Target, a Toprim domain-containing protein from the DPANN group: MNNIDKFNDYIEKIKKSNILVIVEGEKDAKALQELGIKNTIELSKKPLFGIIEKISSKNKDCIILTDLDKKGKELYGKLNSGLQEHGVRIDNKFREFLFRKTKIRQIEGINGYLEF

Starting design, a 63-residue minibinder: DEEVDRLRARFIAIMILHGDFLTPAAAKRFAQEYRRLVREGAPAEDFRRLVQALEAEVERGRQ

Structure prediction before any mutation:
């Protein structure tokens, strides 16, 4: 299966499952909305401990889509550890696909080609 | 329309994964046409033609 089909398969699975997707901010959420992904929560300036407890009370699994740069990887590590401690399963497959197969390092960059 | 949604996602995927095979001018032209089709609420046929044209232009850039 080529990477175009894999990308679309990830998007369709996320939409159909309605799995929660954690993003850093509003621009990231808007980029995912372009793809039809609407079940998102934004970190913004919120304390991570509170976000982790809120997510774990309602969700058995989630996807972490913080940015793929150094700062975003640090946020990923904190969220991954905290959520797993609360029994939430982290699905890494789409994040790893983006890192390995695309040049996207900011999640809002998904819309980068549409902003001319 | 579910077909329109799939074609939009395919357009975005091609731009993300293969956009480097396009000239900057071509990438801008395809992006502008995509935004026009979205703004106008265009039917699936129009998005299908756009995706097909994009695929052909990417292939030309690879040769």
């Amino acid at each position: 299966m080529n990477n175009i089909d894999k990308f679309n398969d990830y998007i369709e699975k996320i939409k159909k499952s309605n799995i929660l997707v954690i993003v850093e901010g509003e621009k990231d959420a808007k980029a995912l909305q372009e793809l039809g992904i609407k079940n998102t929560i934004e970190l913004s300036k919120k304390p991570l401990f509170g976000i982790i407890e809120k997510i774990s009370s309602k969700n058995k699994d989630c996807i972490i889509l913080t940015d793929l740069d150094k700062k975003g990887k640090e946020l990923y590590g904190k969220l991954n550890s905290g959520l797993q401690e609360h029994g939430v399963r982290i699905d890494n497959k789409f994040r790893e696909f983006l890192f390995r197969k695309t040049k996207i390092r900011q999640i809002e960059g998904i819309n980068g080609y549409l902003e001319f | 329309d579910e077909e329109v949604d799939r074609l939009r996602a395919r357009f975005i995927a091609i731009m993300i994964l293969h956009g480097d095979f396009l000239t900057p001018a071509a990438a801008k032209r395809f992006a502008q046409e995509y935004r026009r089709l979205v703004r106008e609420g265009a039917p699936a046929e129009d998005f299908r033609r756009l995706v097909q044209a994009l695929e052909a232009e990417v292939e030309r850039g690879r040769q």

The site was a largely hydrophobic surface with a charged rim. Helix 1 of the binder lay across target residues Ile4, Phe7, Leu35, Ile104, Ile110 and Tyr113, and formed salt bridges with Asp5, Glu34 and Lys103. Helix 2 covered Leu114 and Phe116 at the target's C-terminus.

All structures here were computed, and every effect on binding is an estimate that has not been tested by experiment. Each variant carried one replacement and was compared with its parent, the best design up to that point.

Ile16→Trp enlarged a helix 1 side chain that sat among target Phe7, Thr102, Ile104, Ile110 and Tyr113. The prediction marked it as a likely setback, and a large one. The variant could not be placed on the target with confidence. Tryptophan is hydrophobic too, but its rigid double ring probably needed more room than this pocket offered.

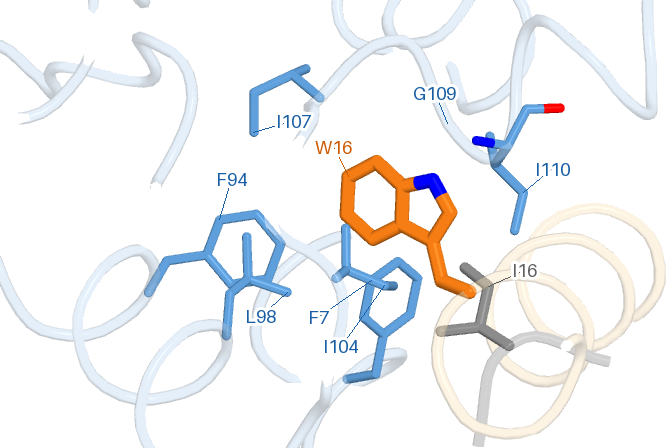
Ile16→Trp, with the old side chain in gray, the new one in orange, and target residues including Phe7, Ile104 and Ile110 in blue. The close-ups each come from a single predicted structure, whose polar contacts are dashed; the text goes by what most predictions agree on, which may be fewer bonds.

Ala13→Gly removed a helix 1 methyl group that rested on target Ile4 and Phe7. Carrying it, the binder was predicted to interact far more weakly than the parent. No reliable bound arrangement emerged. Glycine may have cost both a close nonpolar contact and some stability in the helix.

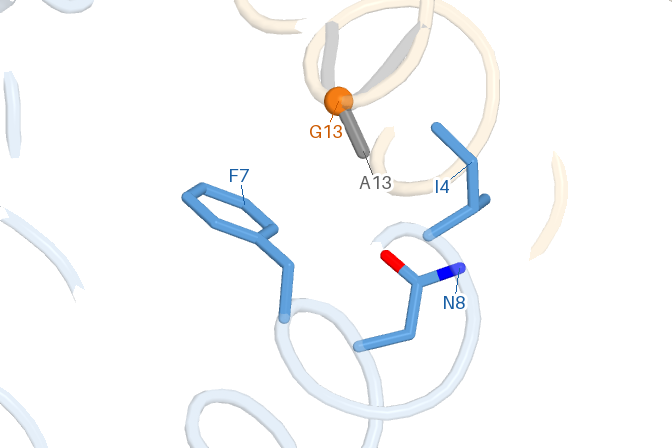
Ala13→Gly, laid onto the parent's pose, beside target Ile4, Phe7 and Asn8.

Met15→Lys placed a positive charge where helix 1 leaned on target Tyr113. Judged against the parent, it greatly diminished predicted binding. The lysine lay against target Leu114 instead. The two side chains are similar in length, so the likely problem was a charged tip in nonpolar surroundings, along with the loss of methionine's contact with the ring.

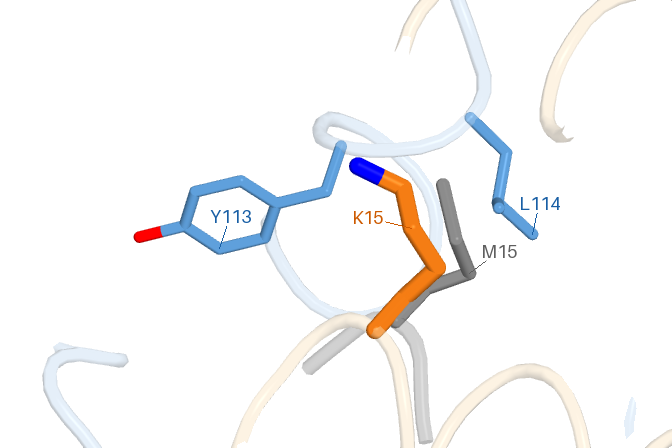
Met15→Lys with target Tyr113 and Leu114.

Asp20→Asn neutralized the helix 1 residue that formed a salt bridge with target Lys103. Applied to the parent, it was computed to disfavor binding strongly. The binder's position became uncertain. Because asparagine has nearly the shape of aspartate, the result suggested that the negative charge mattered.

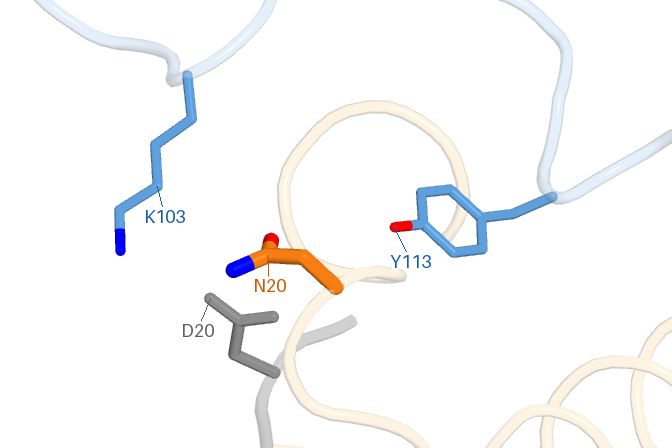
Asp20→Asn near target Lys103 and Tyr113.

Leu17→Tyr put a phenol ring on helix 1 where leucine touched target Asn3 and Ile4. This was likely a severe setback for modelled binding. There was no trustworthy complex to inspect. One possibility was that the hydroxyl would have been buried without a hydrogen-bond partner.

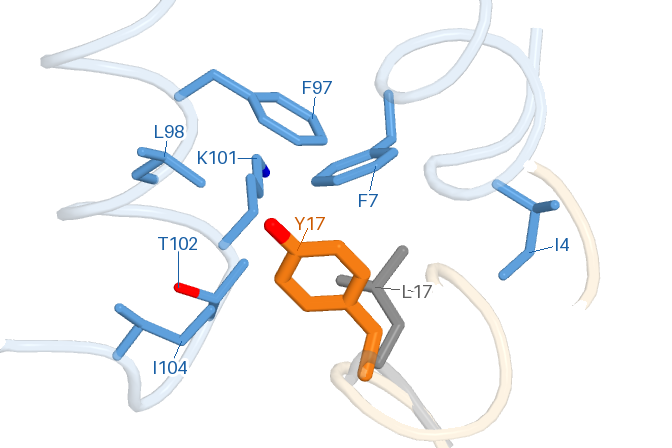
Leu17→Tyr, superimposed on the parent's pose, among target residues including Ile4, Phe7, Phe97 and Thr102.

Ile12→Tyr changed a helix 1 residue nestled against target Glu34 and Leu35. With tyrosine there, the expected interaction was much weaker than the parent's. The variant found no convincing fit. A compact, branched side chain seemed to suit this spot, where a long ring with a polar tip may have pushed the proteins apart.

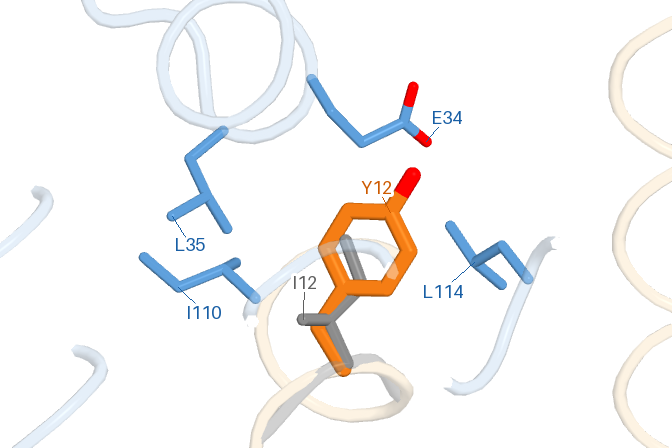
Ile12→Tyr, laid onto the parent's pose, with target Glu34, Leu35, Ile110 and Leu114.

Ala13→Gln swapped the methyl facing target Ile4 and Phe7 for a longer, polar side chain. Relative to the parent, it conferred sharply diminished binding in the prediction. No dependable binding mode was found. The binder and target helices probably ran too close here to admit glutamine or to let its amide reach water.

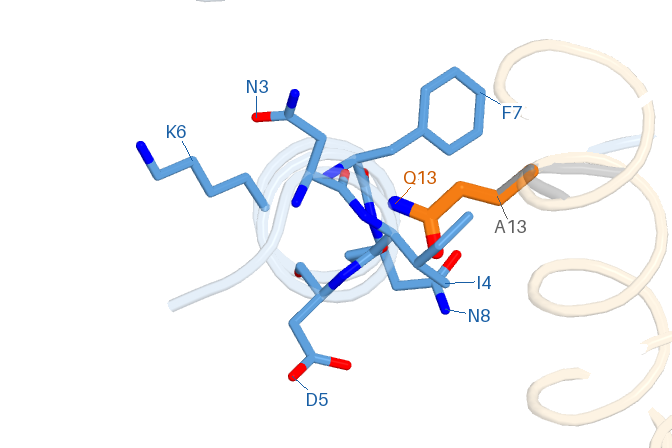
Ala13→Gln, overlaid on the parent's pose, alongside target Asn3 through Asn8.

His18→Phe exchanged a polar ring on helix 1, in contact with target Ile4, for a nonpolar one. It heavily disfavored predicted binding compared with the parent. The modelled complex was too uncertain for its contacts to explain why. A hydrophobic neighbor was apparently not enough to make this a good site for phenylalanine.

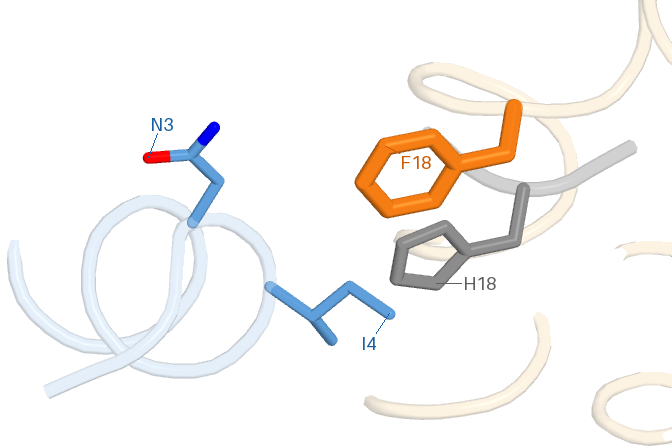
His18→Phe next to target Asn3 and Ile4.

Ala13→Ile added hydrophobic bulk where the binder's alanine met target Ile4 and Phe7. The calculation pointed to a major setback. The variant lacked a well-defined position on the target. Since polar and nonpolar enlargements had fared alike, size was the likelier constraint.

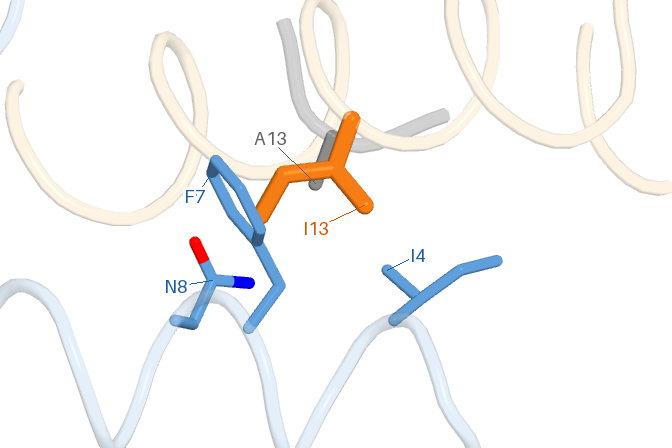
Ala13→Ile with target Ile4, Phe7 and Asn8.

Ala27→Glu altered a helix 2 residue that only grazed target Phe116. Carrying the glutamate, the binder was expected to hold the target far less tightly than the parent did. No credible complex resulted, and the faint original contact explained little. A carboxylate may have been poorly tolerated so close to the target's aromatic terminal residue.

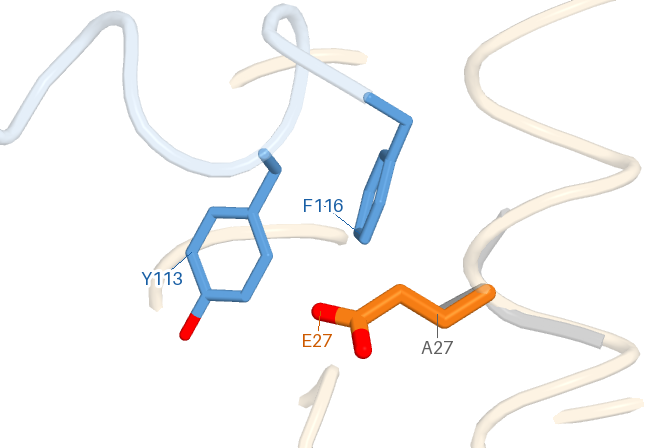
Ala27→Glu, laid onto the parent's pose, near target Tyr113 and Phe116.

Leu17→Phe substituted a plain aromatic ring for the binder leucine lying against target Asn3 and Ile4. Judged against the parent, it improved predicted binding, and this variant became the new parent. The ring kept those neighbors and also reached target Phe7, Phe97, Lys101 and Thr102, although binder Arg10 lost its contact with Ile4. Phenylalanine appeared to fill a recess that leucine had left partly empty. The contrast with tyrosine implicated the hydroxyl, through either its polarity or its extra length.

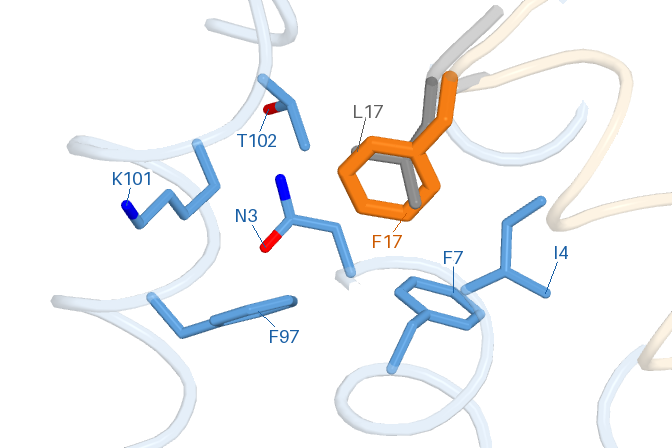
Leu17→Phe among target Asn3, Ile4, Phe7, Phe97, Lys101 and Thr102.

Asp20→Trp put a large aromatic group in place of the binder carboxylate paired with target Lys103. Applied to the new parent, it was predicted to disfavor binding by a wide margin. Tryptophan made no consistent contact with the target, though binder Ile16 picked up a contact with target Tyr113. As with asparagine, losing the charge was a plausible cause.

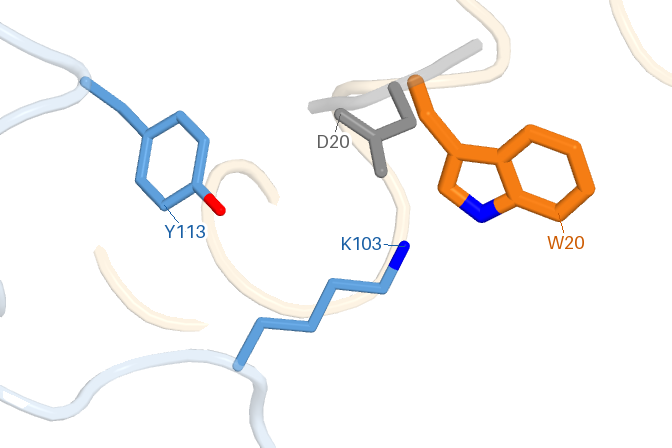
Asp20→Trp with target Lys103 and Tyr113.

His18→Glu brought an acidic side chain to the helix 1 position bordering target Ile4. By the computed estimate it was likely an improvement, and it joined Phe17 in the parent. Glutamate touched Ile4 just as histidine had, so the contacts did not account for the gain. Its greater preference for helices, or its suitability for a partly exposed edge, may have helped.

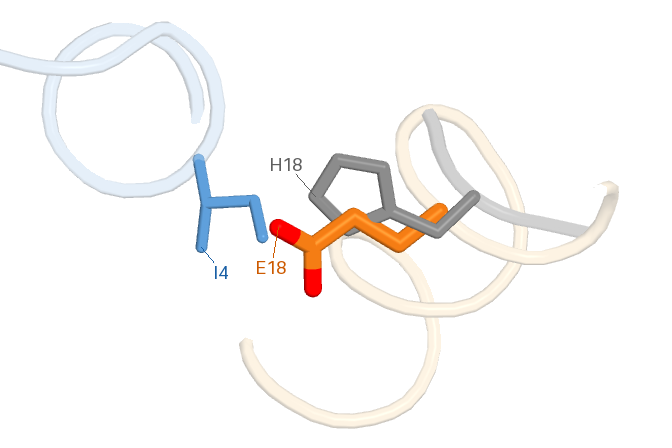
His18→Glu beside target Ile4.

Ala13→Glu introduced length and charge where the binder's methyl group met target Ile4 and Phe7. The modelled interaction was far weaker than that of the parent. The binder could not be positioned reliably, perhaps because of both crowding and a buried charge. Taken together, the replacements here suggested a space that called for a methyl group and had room for little more.

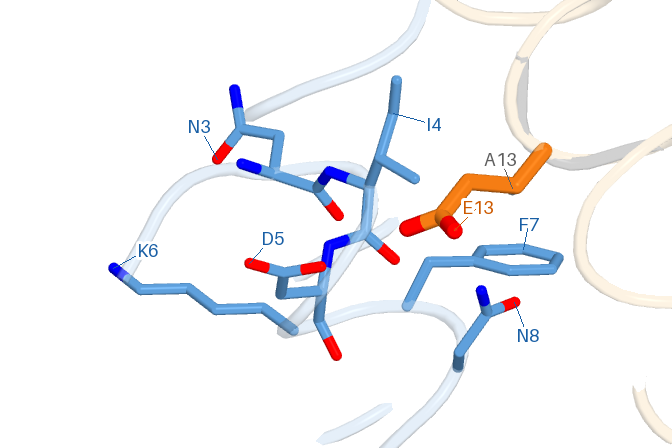
Ala13→Glu, superimposed on the parent's pose, alongside target Asn3 through Asn8.

Ala9→Val enlarged a helix 1 residue that only brushed target Phe7, Asn8 and Leu35. Compared with the parent, it conferred better predicted binding and was carried forward with Phe17 and Glu18. Valine settled against those same residues and extended to target Ile11. Its added methyl groups probably closed a small hydrophobic gap.

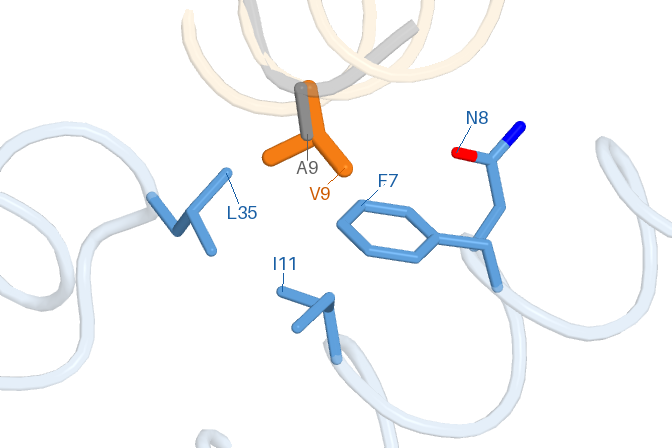
Ala9→Val with target Phe7, Asn8, Ile11 and Leu35.

Gln32→Arg lengthened and charged a helix 2 side chain that lay on target Phe116. Applied to the parent, it was roughly binding-neutral in the prediction and was not kept. Arginine had no lasting contact with the target, which suggested that glutamine's contact had contributed little.

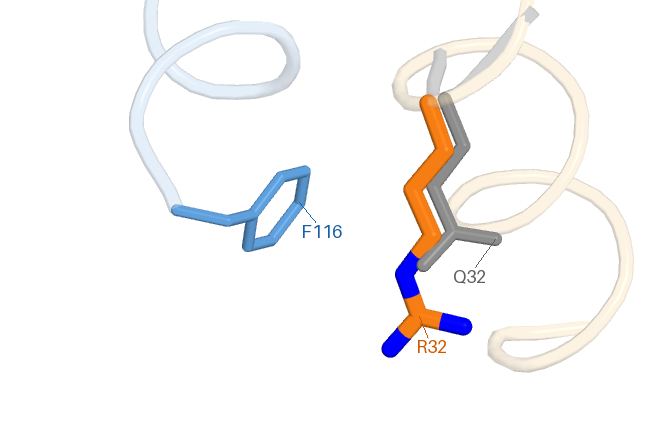
Gln32→Arg near target Phe116.

Val9→Tyr set an aromatic ring where the binder's valine sat among target Phe7, Asn8, Ile11 and Leu35. It was predicted to be a large setback. Tyrosine hydrogen-bonded to target Lys15 and the backbone of Leu35, but of valine's neighbors it kept only Leu35. Elsewhere, binder Arg8 lost its salt bridge to target Glu34, binder Ile12 traded target Leu114 for Asn111, binder Lys28 left target Phe116, and binder Ile16 gained target Gly112. The ring seemed too large for the gap, shifting the interface at a cost that the new hydrogen bonds could not repay.

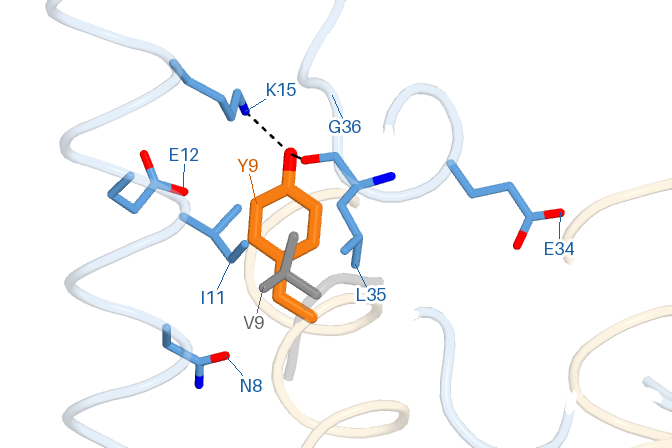
Val9→Tyr among target residues including Asn8, Ile11, Lys15, Glu34 and Leu35.

Asp5→Glu extended an acidic residue early in binder helix 1 that scarcely reached target Lys15. Carrying it, the binder formed an interaction expected to about match the parent's, and the parent was retained. The longer side chain did make a salt bridge with Lys15. Such a pair at the rim may gain little, since water already solvates both charges and pairing restricts flexible side chains.

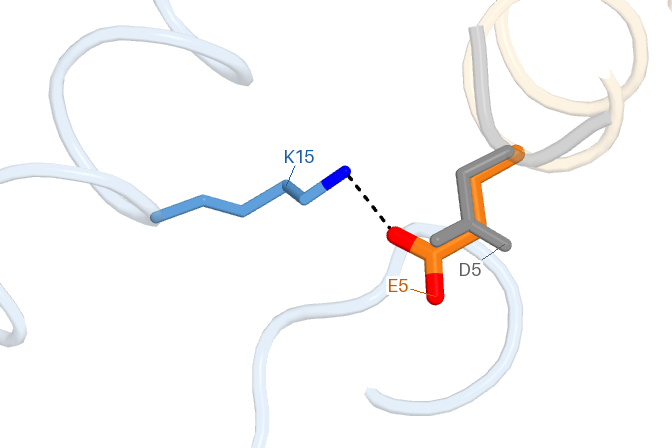
Binder Asp5→Glu with target Lys15.

Ile14→Thr put a smaller, more polar residue on helix 1, where isoleucine in this parent made only glancing contact with target Ile4. Judged against the parent, it conferred essentially no change in predicted binding and was not adopted. Threonine rested against Ile4. The position was probably peripheral enough to accept either branched side chain.

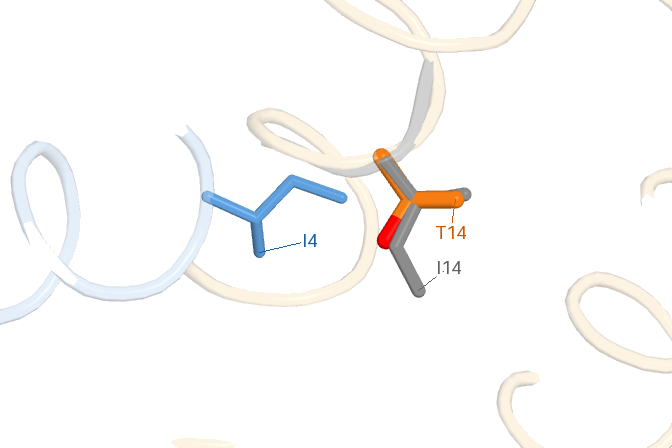
Ile14→Thr beside target Ile4.

The best design overall combined Ala9→Val, Leu17→Phe and His18→Glu. It was predicted to bind far better than the starting design, and its interface was modelled with confidence.

Final design: DEEVDRLRVRFIAIMIFEGDFLTPAAAKRFAQEYRRLVREGAPAEDFRRLVQALEAEVERGRQ

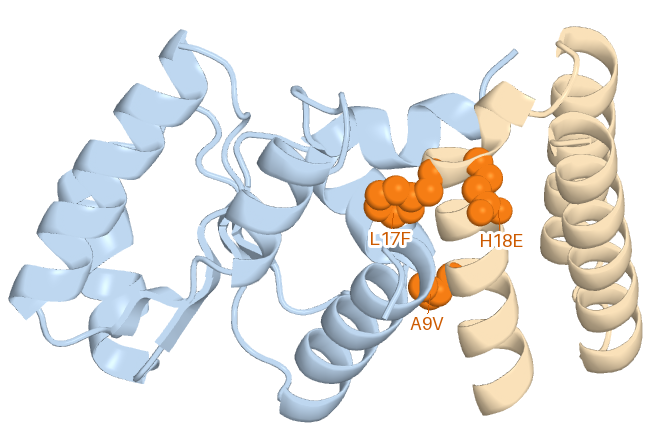
The whole final complex, with the target in pale blue, the binder in pale orange, and the replaced side chains Val9, Phe17 and Glu18 as orange spheres.

Against this target, the predictions favored a helix with a nonpolar face sized closely to each pocket. Binder position 9 suited a small branched residue, valine, against target Phe7, Ile11 and Leu35. Isoleucine suited position 12, over target Leu35 and Leu114, and position 16, among target Phe7, Ile104 and Ile110. Position 13 favored alanine over everything tried, position 15 favored methionine over lysine beside target Tyr113, and position 17 favored a phenyl ring reaching toward target Phe97.

Around that core, the predictions favored acidic residues at binder positions 18 and 20, although the Asp20 salt bridge was not among the final model's contacts. Binder Arg8 and Arg10 paired with target Glu34 and Asp5. Helix 2 covered target Leu114 and Phe116, with binder Tyr34 hydrogen-bonded to Glu34 and binder Arg35 to the Leu114 backbone, though none of these polar residues was tested by replacement. The changes tried at binder positions 5, 14 and 32 made little predicted difference. The choices to avoid, as computed, were bulky aromatics at 9, 12 and 16, glycine or larger side chains at 13, tyrosine at 17, phenylalanine at 18, lysine at 15, glutamate at 27, and removal of the negative charge at 20.